# Antibody variants against tubulin-specific chaperone A

## The starting design

The starting design is an antibody Fv that sits across the helices of tubulin-specific chaperone A from Saccharomycetaceae.

Target: MAPTQLDIKVKALKRLTKEEGYYQQELKDQEAHVAKLKEDKSVDPYDLKKQEEVLDDTKRLLPTLYEKIREFKEDLEQFLKTYQGTEDVSDARSAITSAQELLDSK

Starting design: VH: QVQLVQSGAEVKKPGASVKVSCKAFGYTSTHDTMHWVRQAPGQGLEWVGWIKMYNGNTNYAQKFQGRVTMTRDTSISTAYMELSRLRSDDTAVYYCARNDIFINAFDIWGQGTMVTVSS VL: DIQMTQSPSSVSASVGDRVTIACRASESIIKELNWYQQRPGKAPQLLIYAASNLQSGVPSRFSGSGSGTDFTLTINSLQPEDFATYYCQQNFNDVYTFGGGTKLEIK

This is the structural model for those sequences.
Amino acid sequence: MAPTQLDIKVKALKRLTKEEGYYQQELKDQEAHVAKLKEDKSVDPYDLKKQEEVLDDTKRLLPTLYEKIREFKEDLEQFLKTYQGTEDVSDARSAITSAQELLDSK
Amino acid sequence: QVQLVQSGAEVKKPGASVKVSCKAFGYTSTHDTMHWVRQAPGQGLEWVGWIKMYNGNTNYAQKFQGRVTMTRDTSISTAYMELSRLRSDDTAVYYCARNDIFINAFDIWGQGTMVTVSS
Amino acid sequence: DIQMTQSPSSVSASVGDRVTIACRASESIIKELNWYQQRPGKAPQLLIYAASNLQSGVPSRFSGSGSGTDFTLTINSLQPEDFATYYCQQNFNDVYTFGGGTKLEIK
Repeated sequence: MAPTQLDIKVKALKRLTKEEGYYQQELKDQEAHVAKLKEDKSVDPYDLKKQEEVLDDTKRLLPTLYEKIREFKEDLEQFLKTYQGTEDVSDARSAITSAQELLDSK
Repeated sequence: QVQLVQSGAEVKKPGASVKVSCKAFGYTSTHDTMHWVRQAPGQGLEWVGWIKMYNGNTNYAQKFQGRVTMTRDTSISTAYMELSRLRSDDTAVYYCARNDIFINAFDIWGQGTMVTVSS
Repeated sequence: DIQMTQSPSSVSASVGDRVTIACRASESIIKELNWYQQRPGKAPQLLIYAASNLQSGVPSRFSGSGSGTDFTLTINSLQPEDFATYYCQQNFNDVYTFGGGTKLEIK
């Protein structure tokens, strides 16, 4: 069965908000790893620097992801304003609420 | 400058497998994904799938599910695509391409690898 | 999957002409669309990302527009080096679908 336009939009927004969770966990893990390396006197300074660059890349990605979440959320909101189909929209509204809570916390 | 350099051309018989490599030179973000795109002679571009270099997560086009495997070795900055149970219509140039996570587009492409499947 | 339909499949034009190539998505993709140029015998090259953003190093005679389902690539003042095939690509979901291509032939 082919996905509806509503289903595609809901899944796209949910994917982005799930990715945010994965990147937050990555950030936490990277911060812990860098902290551990800084305390280890046997660590090659260039290896530490490389891990700090990985951490910085993850930090810089998050603003871009939040802008895309906002855009996809607003697109789904606009779609719902004129939606006259028969599908249950509760998943869409839940996805919008979750995305908005995420954006407000940042 | 980032470059992607692919392994050389392959000639295979139907039913065999092929594994193409794609080595990245220069700076790459850990969150970039490596994509594989093929092009049969005289035909358009066909997306095969992607692998995230950081964690090895993959996503494959439906057409290739069960026949393609993408892997990577981060210690040598290399991605691999293996296609099994080859058929003559798998004859194509296979490209790797980097998807820059910030613009979400394929901004760097490998030179392509010709895979010929003939009986 | 989201299907991408390009039109025309080929076009002939003269140097200096304005050329417009269309790309249609089967579902709304907001602005999640890229354009690529492929010269004969070469790998594709990125022209435009996110529907309208010109990639660094791409001549300003190239422009992109559209959102939702209907997108356009425009080449103003066609040059001889623009002889190539052009592909759109959606990246709205985890499945990166290309259009069928438009071959641009210079008269």

Every structure and outcome here comes from a prediction model and its scoring of the interface, with nothing measured in an assay. Numbering is sequential along each chain, not by an antibody scheme.

On the heavy chain, Thr30 touches target Val54, while His31 lies among target Tyr23, Glu26, Asp57, Thr58 and Leu61. Heavy Lys52 hydrogen-bonds to target Tyr23, heavy Tyr54 rests against target Glu26, and heavy Ile101 and Phe102 meet target Leu61.

On the light chain, Glu27 and Phe92 touch target Ile8, and Ile30, Glu32 and Phe92 gather around target Phe72. Light Lys31, Glu32 and Asp94 form salt bridges with target Glu71, Lys68 and Arg15, respectively. This design is the current lead as the trials begin.

## Trial 1: arginine in place of light Asp94

With arginine in place of light Asp94, in CDR-L3, predicted affinity falls steeply. The aspartate pairs with target Arg15, and the variant cannot be placed reliably. Reversing the charge probably turns that attraction into repulsion.

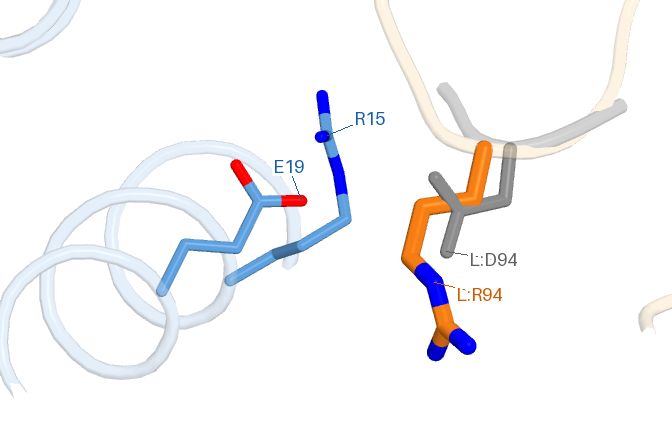
Arginine (orange) in place of light Asp94 (gray), overlaid on the earlier pose, with target Arg15 and Glu19 (blue). In every panel, a dashed line is a polar contact in that particular model; only those that persist from model to model count as bonds in the text.

## Trial 2: tryptophan in place of light Phe92

Tryptophan in place of light Phe92, also in CDR-L3, is inferior by the score. Phenylalanine fits against target Ile8, Ala12 and Phe72, and its backbone hydrogen-bonds to target Arg15. The variant's pose is uncertain, but the larger ring may fit this nonpolar patch poorly.

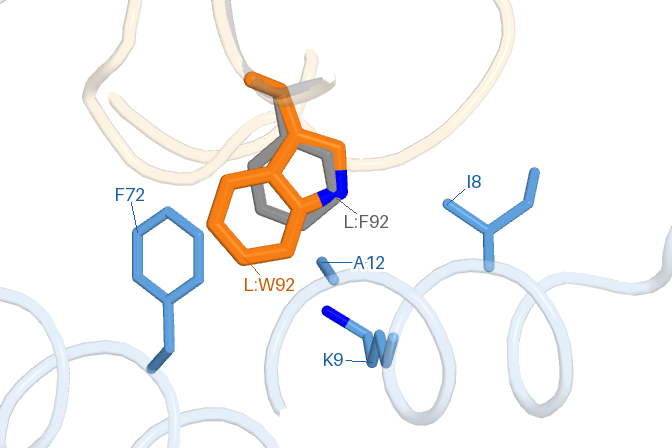
Tryptophan in place of light Phe92, overlaid on the earlier pose, with target Ile8, Lys9, Ala12 and Phe72.

## Trial 3: arginine in place of light Lys31

Arginine in place of light Lys31, in CDR-L1, leaves predicted affinity about level, and the swap is not kept. Both side chains lie against target Glu71 and form a salt bridge with it. Arginine also approaches the like charge of target Lys68, with no evident net cost.

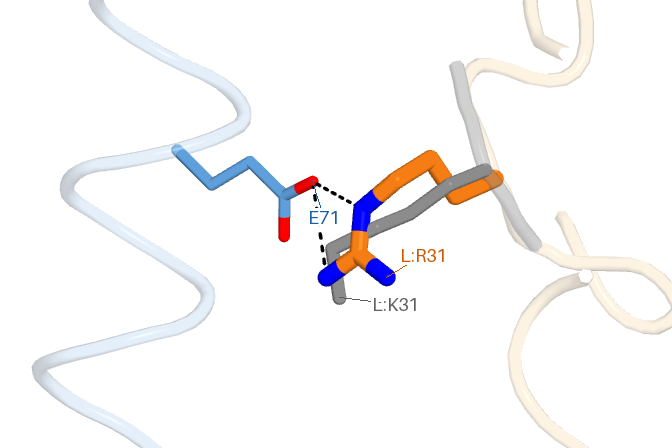
Arginine in place of light Lys31, with target Glu71.

## Trial 4: leucine in place of heavy Ile101, proline in place of light Phe92

Leucine in place of heavy Ile101, in CDR-H3, together with proline in place of light Phe92, gives a predicted loss. The original residues cover target Leu61 and the patch around target Phe72, respectively; the variant has no dependable pose. Proline removes an aromatic ring and constrains the backbone, but neither swap can be blamed alone.

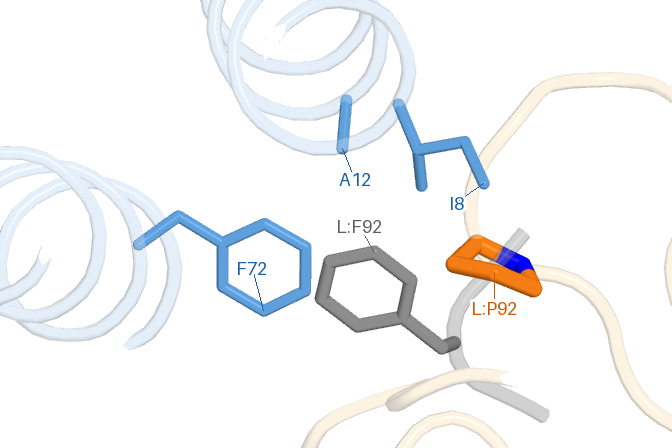
Proline in place of light Phe92, with target Ile8, Ala12 and Phe72.

## Trial 5: asparagine in place of light Phe92

Asparagine in place of light Phe92 makes the modelled interaction much weaker. No trustworthy pose emerges. A small polar amide is presumably a poor substitute for a ring spanning target Ile8, Ala12 and Phe72.

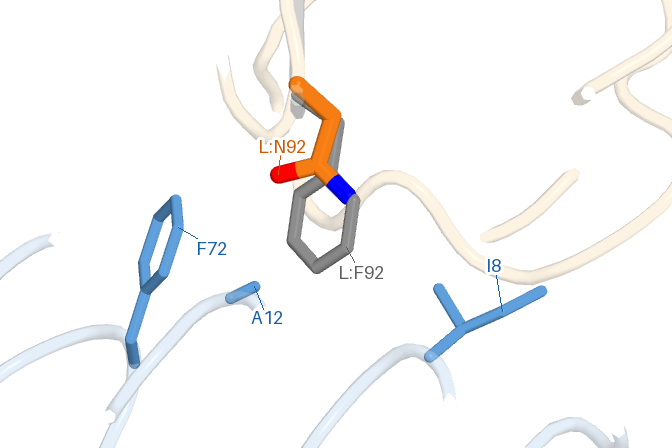
Asparagine in place of light Phe92, overlaid on the earlier pose, with target Ile8, Ala12 and Phe72.

## Trial 6: aspartate in place of light Asn93

Aspartate in place of light Asn93, in CDR-L3, brings a predicted gain, and this variant becomes the current lead. Asparagine only grazes target Arg15, and aspartate holds no consistent contact. A negative charge near that arginine might help, but the contacts do not explain the result.

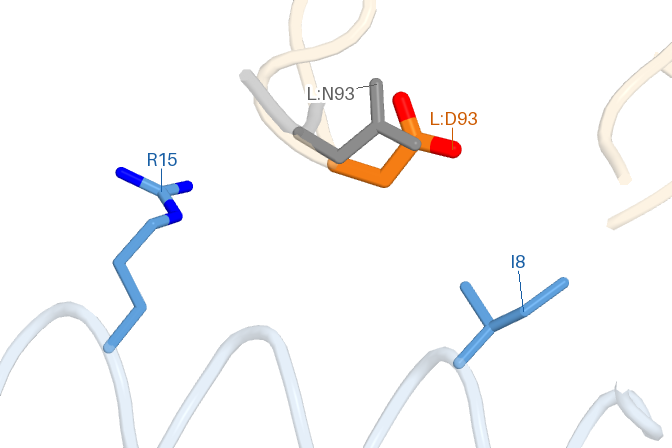
Aspartate in place of light Asn93, with target Ile8 and Arg15.

## Trial 7: aspartate in place of light Ile30

Aspartate in place of light Ile30, in CDR-L1, is far inferior by the score. In the current lead, isoleucine nestles against target Glu71, Phe72 and Asp75. The variant's placement is unresolved, but it likely gives up nonpolar contact while bringing negative charge to an acidic surface.

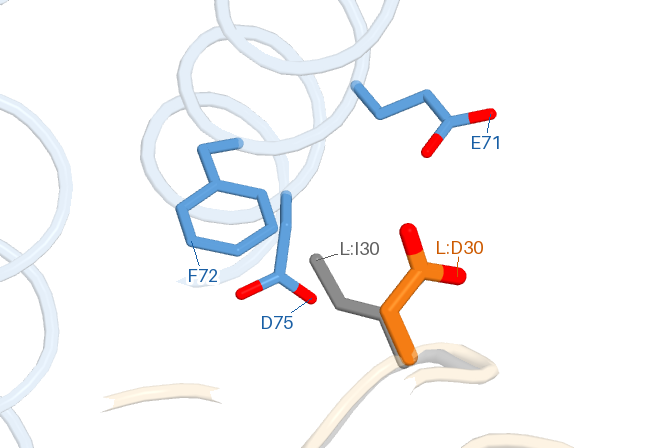
Aspartate in place of light Ile30, overlaid on the earlier pose, with target Glu71, Phe72 and Asp75.

## Trial 8: arginine in place of heavy Tyr54

With arginine in place of heavy Tyr54, in CDR-H2, predicted affinity rises. Tyrosine simply leans on target Glu26, whereas arginine forms a salt bridge with it, the likely source of the gain. The swap joins light Asp93 in the current lead.

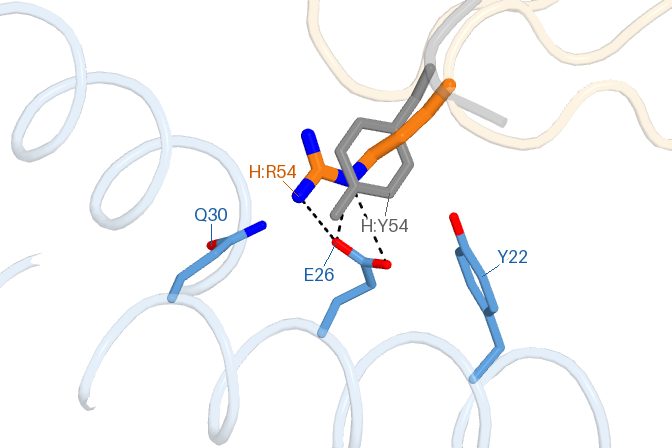
Arginine in place of heavy Tyr54, with target Tyr22, Glu26 and Gln30.

## Trial 9: tryptophan in place of heavy Ile101, leucine in place of light Phe92

Combining tryptophan in place of heavy Ile101 with leucine in place of light Phe92 produces a large predicted loss. Tryptophan keeps target Leu61 and adds Leu65, while leucine retains the phenylalanine's partners. Elsewhere, heavy Lys52 loses its hydrogen bond to target Tyr23. The fit may be subtly disturbed, though the two swaps' effects cannot be separated.

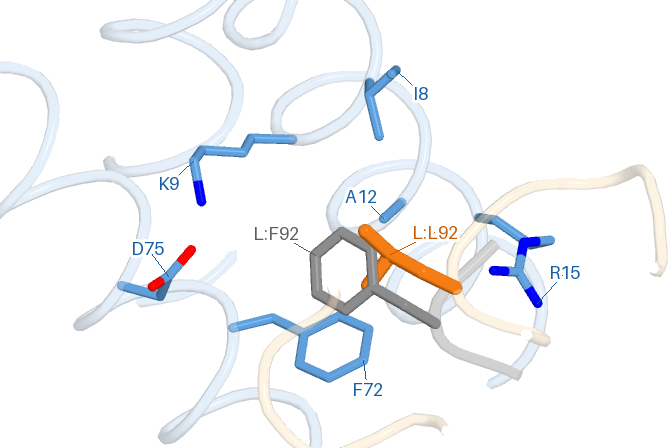
Leucine in place of light Phe92, with target residues including Ile8, Ala12, Arg15 and Phe72.

## Trial 10: arginine in place of light Ile30

Arginine in place of light Ile30 sharply weakens the modelled interaction. Isoleucine's contacts with target Glu71, Phe72 and Asp75 give way to an uncertain pose. Since both charges fare badly here despite the acidic neighbours, a nonpolar fit against Phe72 seems to matter most.

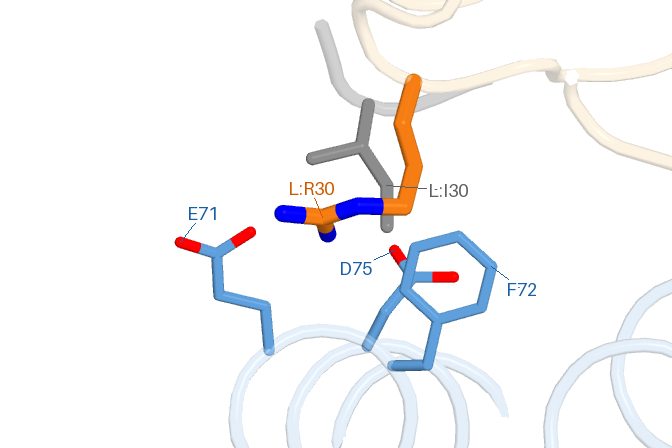
Arginine in place of light Ile30, with target Glu71, Phe72 and Asp75.

## Trial 11: phenylalanine in place of light Ser28, asparagine in place of light Lys31

With phenylalanine in place of light Ser28 and asparagine in place of light Lys31, both in CDR-L1, predicted affinity falls a long way. Serine skims target Gln5, Lys9 and Asp75, but phenylalanine meets target Ala2 and Pro3 in a shifted pose. Asparagine loses the salt bridge to target Glu71 and just brushes target Ile8.

The heavy chain changes partners too: its Ile101 gains target Glu19 and Tyr23, its Phe102 trades target Arg60 for Thr64, and its His31 and Lys52 lose their contacts with Tyr23. This rearrangement may account for the loss, without singling out either swap.

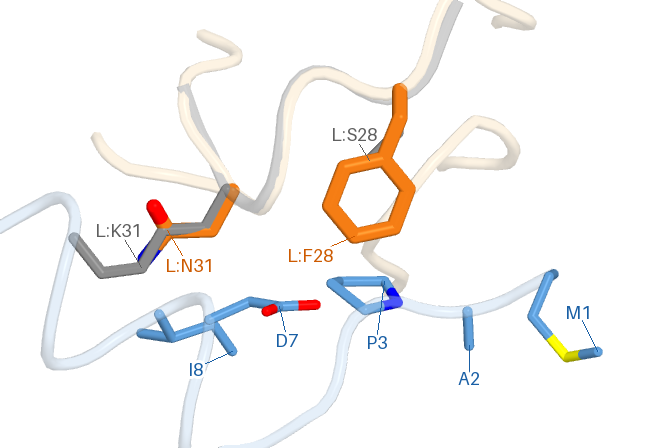
Phenylalanine in place of light Ser28 and asparagine in place of light Lys31, the old binder overlaid on the new pose, with target residues including Ala2, Pro3 and Ile8.

## Trial 12: tryptophan in place of light Glu27, glutamine in place of light Glu32

Tryptophan in place of light Glu27 and glutamine in place of light Glu32, both in CDR-L1, roughly tie with the current lead, which stays. Tryptophan keeps the contacts with target Gln5 and Ile8. Glutamine still touches target Phe72, but gives up both a salt bridge to target Lys68 and a like-charge approach to target Glu71. These changes may cancel.

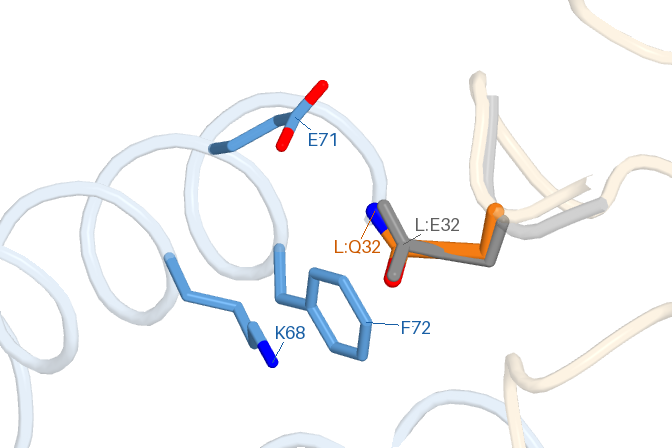
Glutamine in place of light Glu32, with target Lys68, Glu71 and Phe72.

## Trial 13: glutamine in place of heavy Asn104, tyrosine in place of light Ser28

The variant with glutamine in place of heavy Asn104, in CDR-H3, and tyrosine in place of light Ser28 is inferior by the score. Glutamine drops a faint contact with target Lys68. Tyrosine settles against target Asp75, which serine scarcely reaches. These small differences do not explain the loss or show which swap causes it.

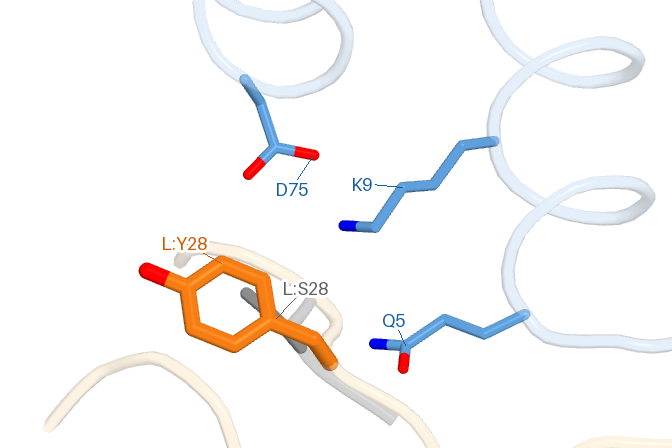
Tyrosine in place of light Ser28, with target Gln5, Lys9 and Asp75.

## Trial 14: serine in place of heavy Asn55

With serine in place of heavy Asn55, in CDR-H2, the modelled interaction gets weaker. Asparagine lightly touches target Tyr22, while the shorter serine has no lasting contact. The hydrogen bond from heavy Lys52 to target Tyr23 also disappears, suggesting that asparagine helps position this loop.

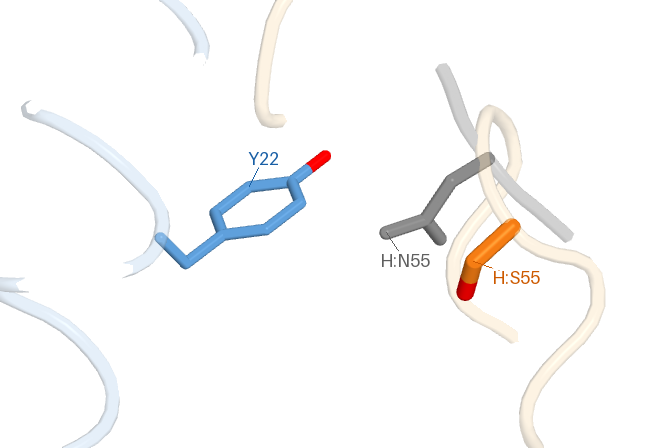
Serine in place of heavy Asn55, with target Tyr22.

## Trial 15: asparagine in place of heavy Thr30

Asparagine in place of heavy Thr30, in CDR-H1, yields a predicted loss. Threonine sits against target Val54, whereas asparagine makes only glancing contact with target Val54 and Asp57. Threonine's methyl group probably suits the valine better than an amide does.

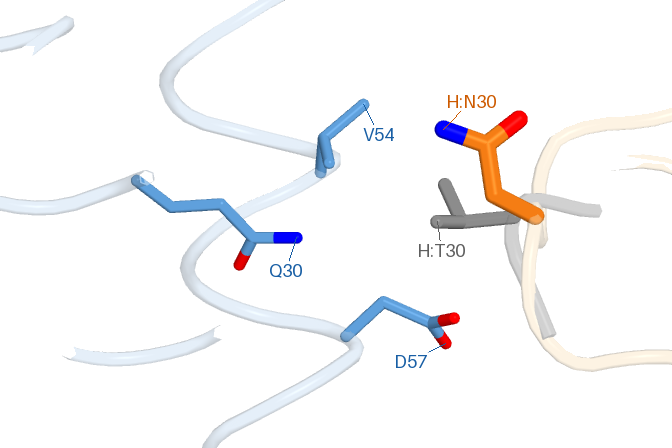
Asparagine in place of heavy Thr30, with target Gln30, Val54 and Asp57.

## Trial 16: tryptophan in place of heavy Phe102

Tryptophan in place of heavy Phe102, in CDR-H3, is far inferior by the score. It keeps phenylalanine's contacts with target Arg60 and Leu61 and adds target Asp57, so the contacts offer no clear cause. The bulkier ring may be hard to accommodate.

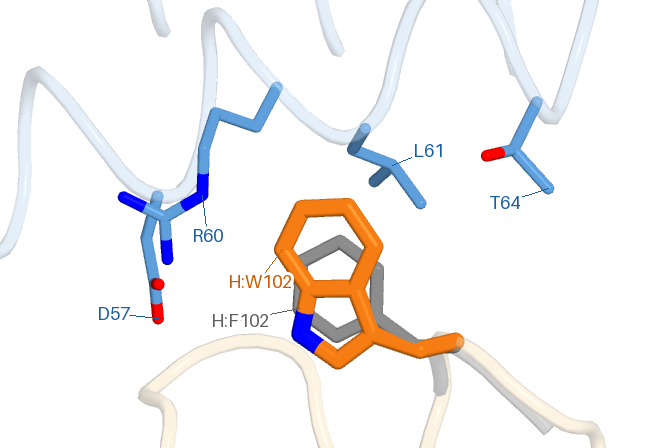
Tryptophan in place of heavy Phe102, with target Asp57, Arg60, Leu61 and Thr64.

## Trial 17: tryptophan in place of light Asp93

With tryptophan in place of light Asp93, predicted affinity falls sharply. Aspartate hardly reaches target Arg15, while tryptophan lies against target Lys11 and Ala12. However, neighbouring light Asp94 no longer presses against Arg15, so the large ring may disturb that pairing.

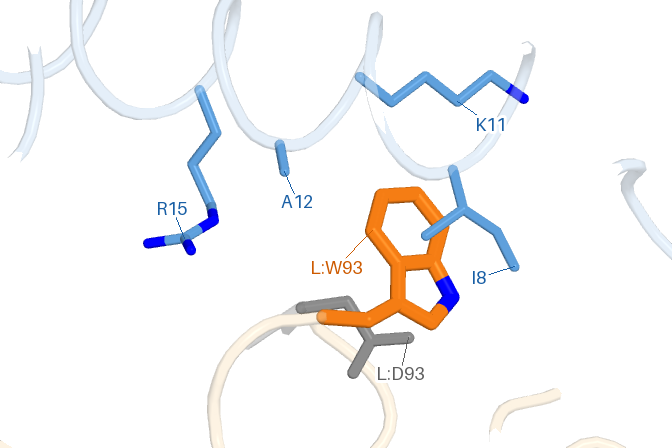
Tryptophan in place of light Asp93, with target Ile8, Lys11, Ala12 and Arg15.

## Trial 18: valine in place of heavy Ile101, leucine in place of light Asp93

With valine in place of heavy Ile101 and leucine in place of light Asp93, the modelled interaction gets stronger, and both enter the current lead. Valine keeps the contact with target Leu61. Leucine exchanges a marginal touch on target Arg15 for contact with target Lys11 and Ala12, perhaps fitting there more easily than tryptophan.

Elsewhere, heavy Thr30 now meets and hydrogen-bonds to target Asp57, while light Phe92 loses its backbone bond to target Arg15. Neither swap is tested alone, so the credit belongs to the pair.

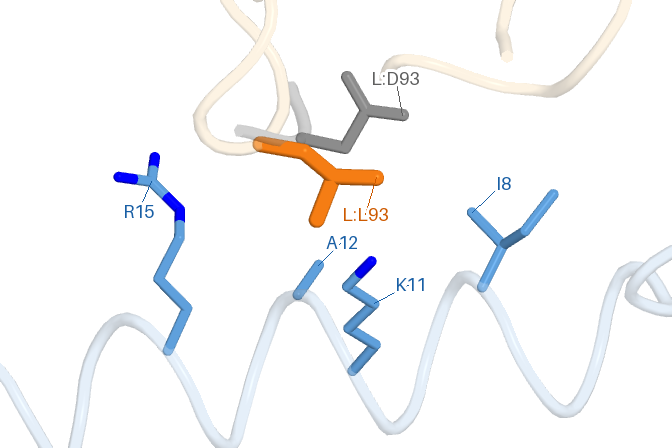
Leucine in place of light Asp93, with target Ile8, Lys11, Ala12 and Arg15.

## The final design

Best design overall: VH: QVQLVQSGAEVKKPGASVKVSCKAFGYTSTHDTMHWVRQAPGQGLEWVGWIKMRNGNTNYAQKFQGRVTMTRDTSISTAYMELSRLRSDDTAVYYCARNDVFINAFDIWGQGTMVTVSS VL: DIQMTQSPSSVSASVGDRVTIACRASESIIKELNWYQQRPGKAPQLLIYAASNLQSGVPSRFSGSGSGTDFTLTINSLQPEDFATYYCQQNFLDVYTFGGGTKLEIK

It differs from the start by heavy Arg54, heavy Val101 and light Leu93. It is far superior to the start by the score, and its interface is confidently predicted.

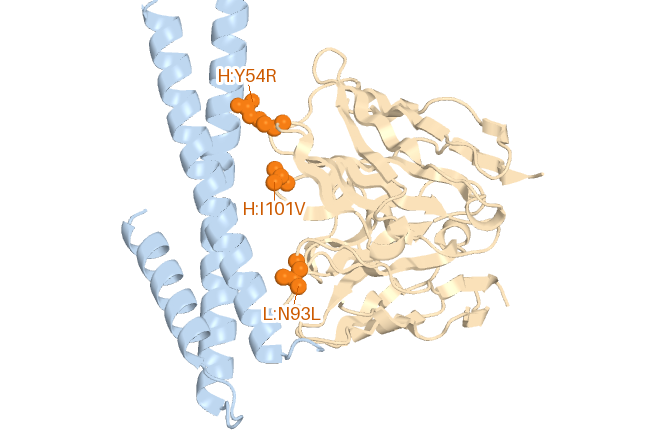
The whole final complex, with the target pale blue, the binder pale orange and side chains that differ from the start as orange spheres.

## What this target wants from a binder

On the light chain, the predictions favor a closely fitted nonpolar cover for target Ile8, Ala12 and Phe72, supplied by Ile30 and Phe92, with acidic light Asp94 facing target Arg15. Light position 31 accepts lysine or arginine, and light positions 27 and 32 tolerate a joint change to tryptophan and glutamine. Leucine at light 93 is favored when paired with valine at heavy 101.

On the heavy chain, they favor arginine at 54 opposite target Glu26, and moderately sized nonpolar side chains at 101 and 102 over target Leu61. Heavy Thr30 and Asn55 are worth keeping, and end up hydrogen-bonded to target Asp57 and Tyr22. Heavy Tyr27, His31 and Lys52 bond to target Asp57, Thr58 and Tyr23, though no trial varies them.

The predictions argue against charge at light 30, a positive residue at light 94, a small polar residue at light 92, and tryptophan at light 92, light 93 or heavy 102. A bigger side chain can touch more of this target and still lower predicted affinity.